Researcher: This site on a DUF5611 domain-containing protein, from a Methanomassiliicoccales archaeon, mixes greasy side chains with charged ones. How does a nanobody cover the former without stranding the latter away from water?

The target sequence is MMEYDIKRGHFKNIESDGLKDMLTEFFGGYQEDGDTLIANYGAMIEMRVKVLSKSSLVVETKTDTNVSDDVAMDTIRKFNKFLESATGLNSKQRRDRLSKKAKEGKL

The starting nanobody is QVQLQESGGGLVQPGGSLRLSCAASGSIFRFAEVGWYRQAPGKQREPVAISYVLGSPEYAEPVKGRFTISRDNAQNKVYLQMNSLKPEDTAVYYCWLDHALRSSESWGQGTQVTVSS

Modeller: The structures and binding effects here are all computed, not measured. Numbering runs sequentially along each chain, with no antibody scheme.

Researcher: What does I28V do in the binder's CDR1?

Modeller: The predicted effect is neutral. Ile28 rests against target Thr65, while the design with valine, one carbon smaller, has no reliable pose to compare. The starting sequence remains the parent sequence.

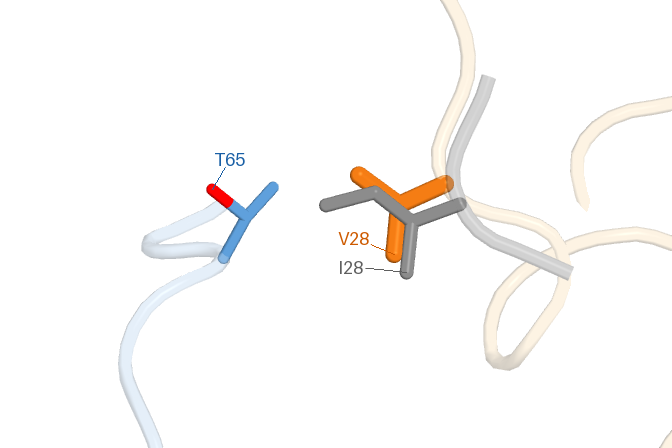
I28V beside target Thr65, with the old side chain gray, the new one orange and target residues blue. The close-ups each come from a single predicted structure, whose polar contacts are dashed; the text counts only contacts that most of the models share.

Researcher: And L101W, in CDR3?

Modeller: That design is expected to be a weaker binder. Leu101 nestles among target Met44, Thr75, Ile76 and Phe79, and its backbone hydrogen-bonds to target Thr61. Tryptophan may be too bulky for this mostly nonpolar spot, though its placement is uncertain. Leucine stays.

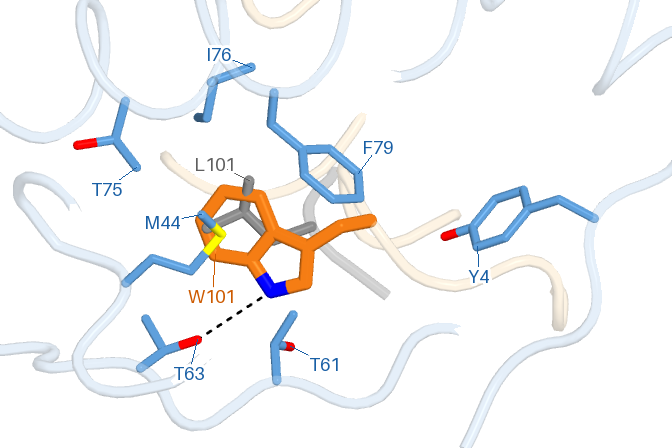
L101W with target Met44, Thr61, Thr75, Ile76 and Phe79.

Researcher: What about S103L, in the same loop?

Modeller: Predicted binding is about unchanged. Ser103 touches target Met2 and hydrogen-bonds to target Tyr4. Leucine has no hydroxyl and instead leans on the target's Tyr4 and Leu98. Nonpolar contact seems to offset the lost bond, and the parent sequence keeps serine.

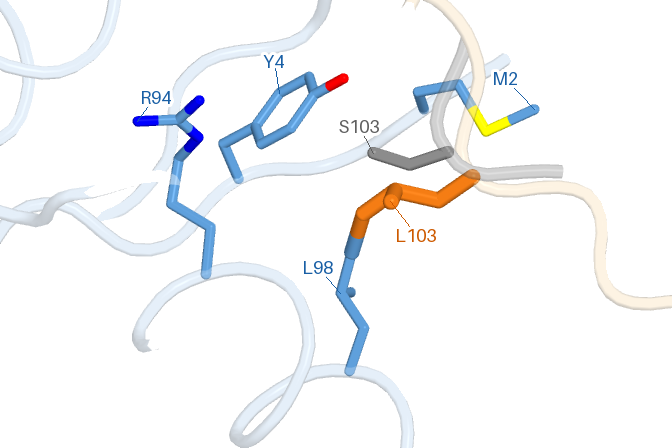
S103L with target Met2, Tyr4 and Leu98.

Researcher: How does D98Y fare, also in CDR3?

Modeller: The predicted effect is strongly positive. Binder Asp98 only grazes target Arg95, whereas tyrosine lies against the target's Met2, Tyr4 and Arg95 and hydrogen-bonds to Tyr4. The ring probably fills space that aspartate leaves open.

The pose shifts too. Binder Phe31 gains target Asp69 and Met73, and binder Tyr37 bonds to the Arg95 backbone, while binder Ile28 leaves target Thr65 and binder Arg30 loses its bonds to the target backbone. This becomes the parent sequence.

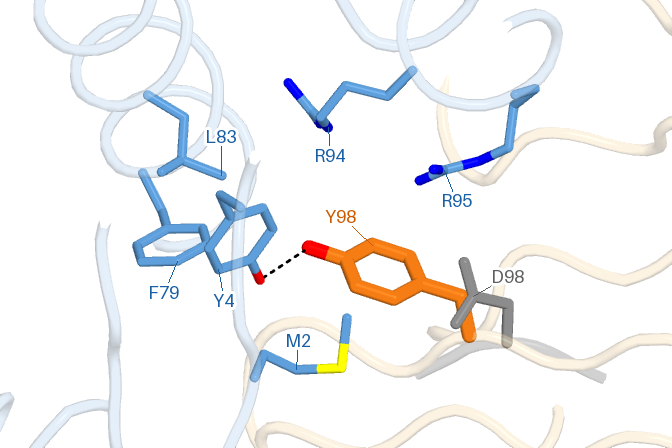
D98Y with target Met2, Tyr4 and Arg95.

Researcher: Back in CDR1, what comes of F31L?

Modeller: A much weaker binder is expected. Phe31 spreads across Asp69, Ala72, Met73 and Ile76 on a target helix. Leucine may lack the broad, flat face to cover them, but no dependable pose emerges to show it. Phenylalanine is retained.

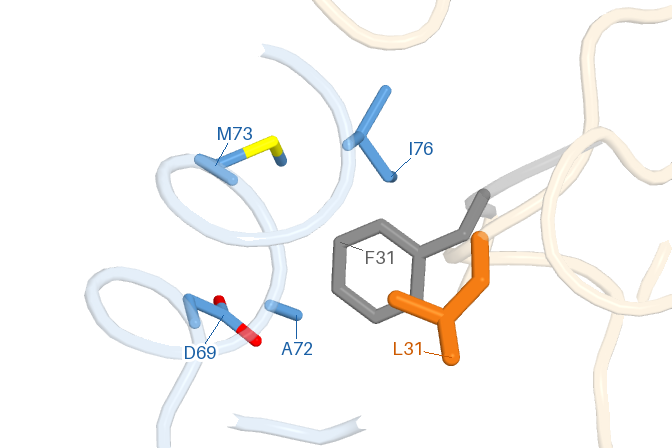
F31L with target Asp69, Ala72, Met73 and Ile76.

Researcher: What about E105V, in CDR3?

Modeller: Its predicted effect is negative. Glu105 touches target Met2, while the shorter, uncharged valine meets target Leu98. The binder shifts, losing the Tyr37 bond and Phe31's contacts with target Asp69 and Met73, though gaining others through CDR1. These exchanges offer no clear cause. Glutamate stays.

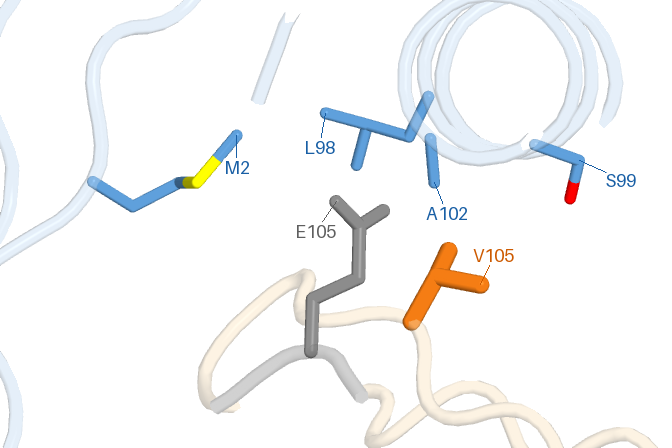
E105V with target Met2 and Leu98.

Researcher: And W96F, one aromatic for another in CDR3?

Modeller: This design is expected to bind far more weakly. Trp96 presses against target Arg95 and Leu98, but phenylalanine keeps no lasting contact, and the pose moves, again breaking binder Tyr37's bond. The larger indole ring seems necessary to reach this helix, so it stays.

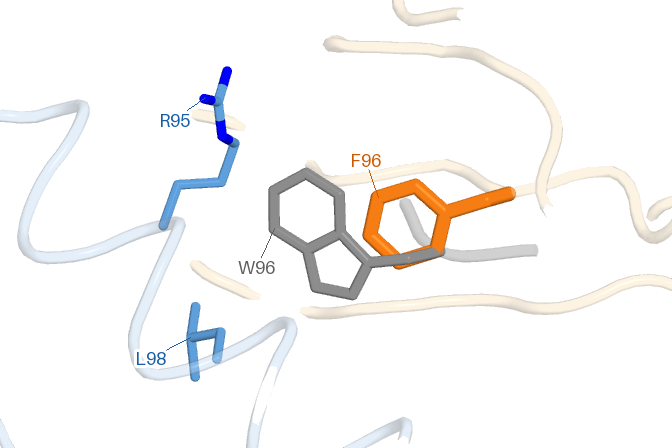
W96F with target Arg95 and Leu98.

Researcher: E33D shortens an acid in CDR1. What follows?

Modeller: A large positive effect is predicted. Both acids form a salt bridge with target Arg95, but aspartate is a methylene shorter and the binder resettles. Its Arg30 now lies along target Asp69 and Ala72, and its Phe31 trades target Asp69, Met73 and Ile76 for Ala43. A shorter tether may hold the bridge in better geometry, although the contacts alone don't explain so large a gain. The swap joins D98Y in the parent sequence.

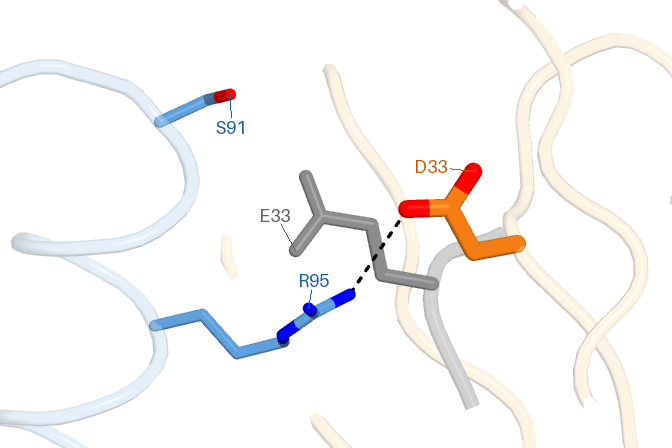
E33D with target Ser91 and Arg95.

Researcher: In CDR2, how does V53L/L54F do?

Modeller: The pair is expected to give a weaker binder. Position 53 touches target Ile76, and position 54 the target's Met73, Ile76 and Arg77, both before and after. Binder Phe31 exchanges target Val67 for Ile76. Extra bulk thus finds no new partners and may crowd the helix, but neither swap can be singled out, and neither is kept.

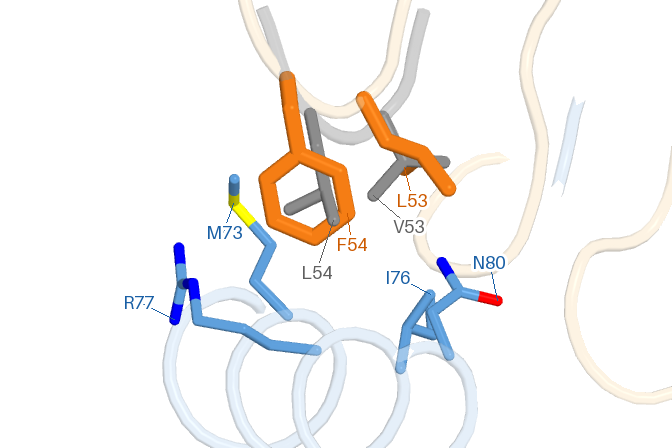
V53L/L54F with target Met73, Ile76 and Arg77.

Researcher: What about L54W/W96Q, spanning CDR2 and CDR3?

Modeller: The predicted effect is sharply negative. Trp54 keeps target Met73 and Arg77 but misses Ile76, and Gln96 only brushes target Arg95, where tryptophan makes firm contact. The W96F result suggests that losing the indole matters, though L54W may contribute. The parent sequence stands.

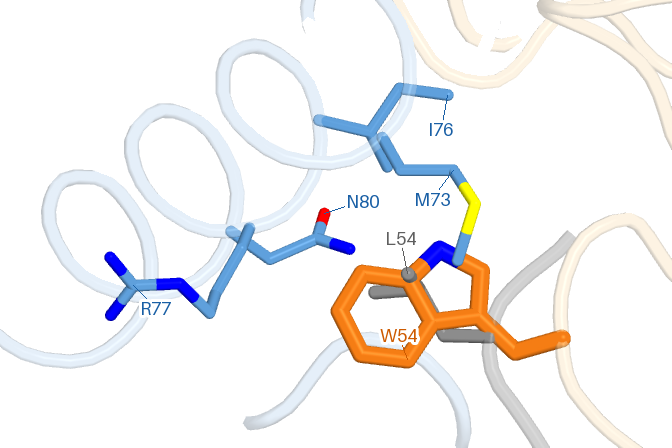
L54W with target Met73, Ile76 and Arg77.

Researcher: And Y52F, in CDR2?

Modeller: No real change in binding is predicted. Tyr52 hydrogen-bonds to target Arg95 in the starting design, but in the current parent sequence it hardly reaches that residue, and phenylalanine does no more. The hydroxyl appears dispensable in this pose. With nothing gained, tyrosine stays.

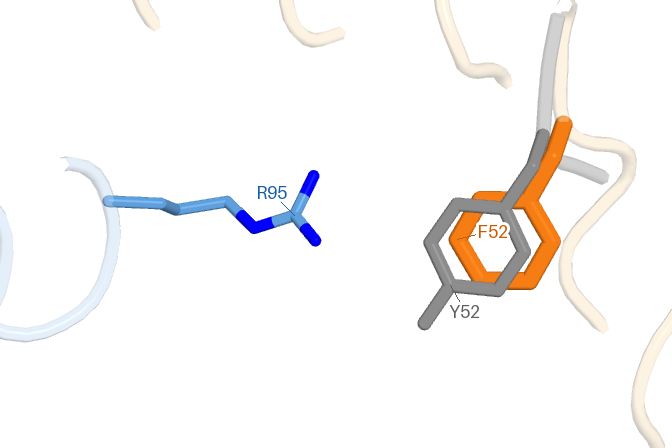
Y52F beside target Arg95.

Researcher: What happens with Y52E/L54A?

Modeller: Expect a much weaker binder. Glu52 turns a marginal contact into a salt bridge with target Arg95, and binder Glu58 gains one too. Ala54, however, keeps only target Arg77, giving up Met73 and Ile76. Lost nonpolar cover could outweigh the new bridges, or the acids could repel each other around one arginine. Both swaps are dropped.

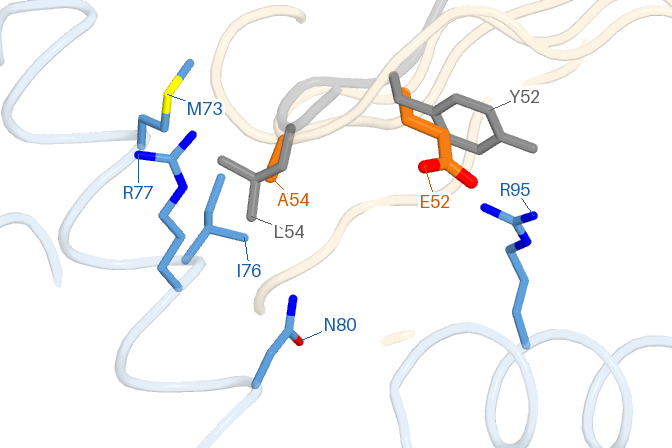
Y52E/L54A with target Met73, Ile76, Arg77 and Arg95.

Researcher: And L54Q/S103G, in CDR2 and CDR3?

Modeller: Here the predicted effect is heavily negative. Gln54 still touches target Met73 and hydrogen-bonds to target Arg77, but leaves Ile76. Gly103 gives up serine's bond to target Tyr4 and its close fit against Tyr4 and Met2. Unlike leucine there, glycine offers no side chain in return, and it may loosen the loop. Either swap could be responsible, and neither carries forward.

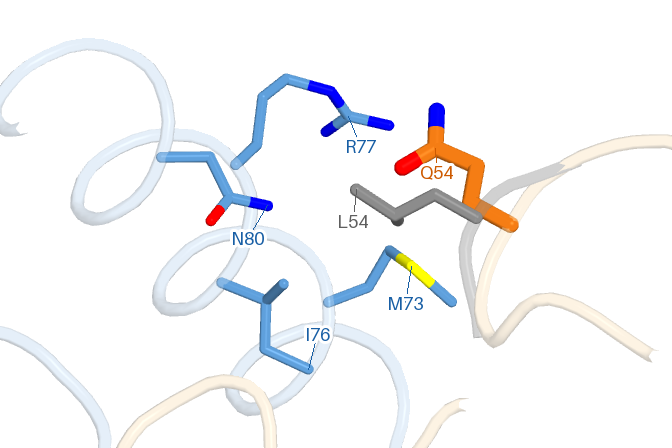
L54Q with target Met73, Ile76 and Arg77.

Researcher: What does D33L do in CDR1?

Modeller: It is expected to make a far weaker binder. Leucine touches target Arg95 but cannot replace aspartate's salt bridge, and binder Leu54 slips off target Ile76. Since the two side chains are similar in shape, charge is probably what counts here. Aspartate stays.

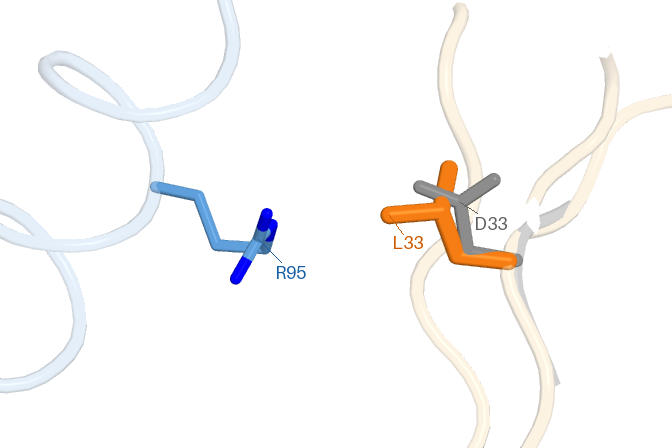
D33L beside target Arg95.

Researcher: How about Y98T, in CDR3?

Modeller: The predicted effect is large and negative. In the current pose, binder Tyr98 lies against target Arg95, which threonine scarcely reaches, much like the original aspartate. That suggests the benefit comes from a large ring, not merely from removing a charge or having a hydroxyl. Tyrosine is kept.

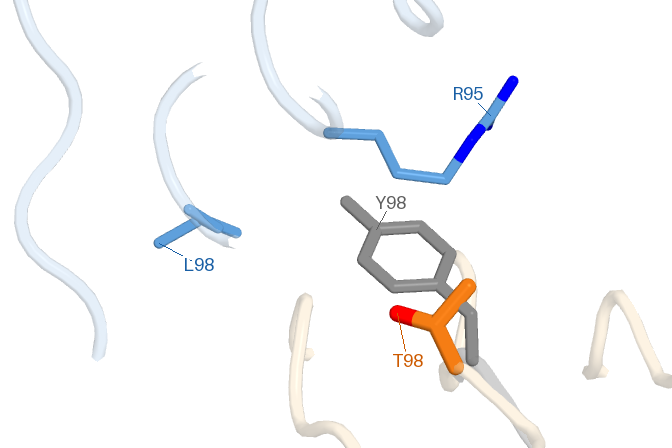
Y98T with target Arg95 and Leu98.

Researcher: And F29I/Y98W, in CDR1 and CDR3?

Modeller: This design is expected to be a stronger binder. Neither Phe29 nor Ile29 makes a persistent target contact. Binder Trp98 keeps target Arg95 and extends to target Leu98. Its broader ring is the likelier cause, but an indirect effect of F29I on loop shape can't be excluded. Both swaps enter the parent sequence.

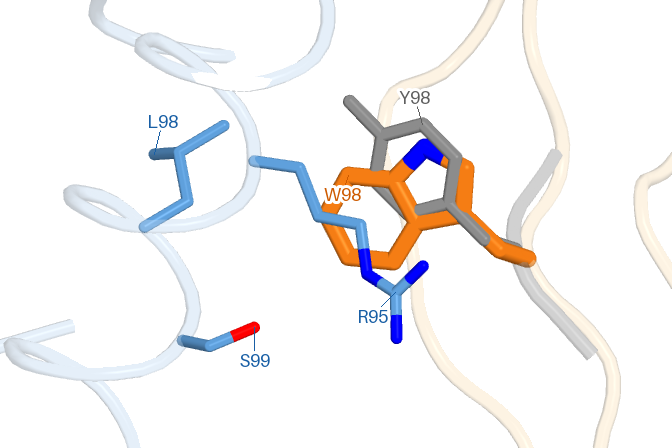
Y98W with target Arg95 and Leu98.

Researcher: What about R30P/L54Y, in CDR1 and CDR2?

Modeller: A negative effect is predicted. Arg30 forms a salt bridge with target Asp69, bonds to the backbone of target Val67 and lies against Val67 and Ala72. Proline makes neither bond and only skims the surface. Tyr54 gains a hydrogen bond to target Asn80 but loses Ile76, which binder Phe31 picks up. Either loss might account for the result, and the parent sequence is unchanged.

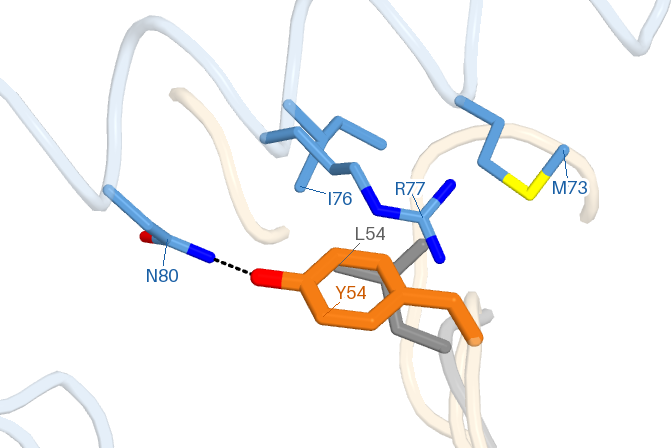
L54Y with target Met73, Ile76, Arg77 and Asn80.

Researcher: Which design comes out best overall?

Modeller: The one carrying F29I/E33D/D98W relative to the start. It is expected to be a much stronger binder, and its modelled interface is confident.

Its sequence is QVQLQESGGGLVQPGGSLRLSCAASGSIIRFADVGWYRQAPGKQREPVAISYVLGSPEYAEPVKGRFTISRDNAQNKVYLQMNSLKPEDTAVYYCWLWHALRSSESWGQGTQVTVSS

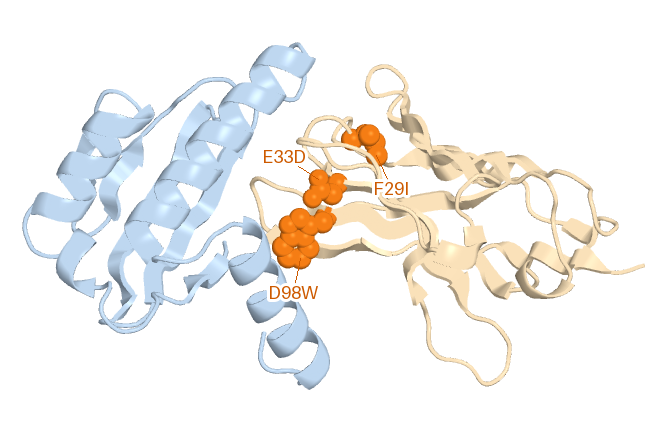
The final complex, with the target pale blue, the binder pale orange and side chains that differ from the start as orange spheres.

Researcher: So what does this target want from a binder?

Modeller: Around target Arg95 and Leu98, the predictions favor large aromatics at binder positions 96 and 98, with tryptophan at both in the best design. They also favor a short acid at 33. The Asp33 and Trp96 contacts are not among the confident ones in the final model, so that advice rests on the swaps.

Along the target's stretch from Val67 to Phe79, they favor Phe31's flat ring and moderately sized aliphatic residues: Leu101 in its nonpolar niche, with Val53, Leu54 and Ala100 against target Ile76. Every design replacing Leu54 is predicted to be weaker, though each includes a second swap. Binder Arg30 and framework Asn73 supply polar partners for target Asp69, and binder Ser103 does so for target Tyr4.

Conservative swaps at binder positions 28 and 52, and leucine at 103, look tolerable. The predictions argue against shrinking the rings at 31, 96 or 98, putting tryptophan at 101 or valine at 105, and removing the charge at 33.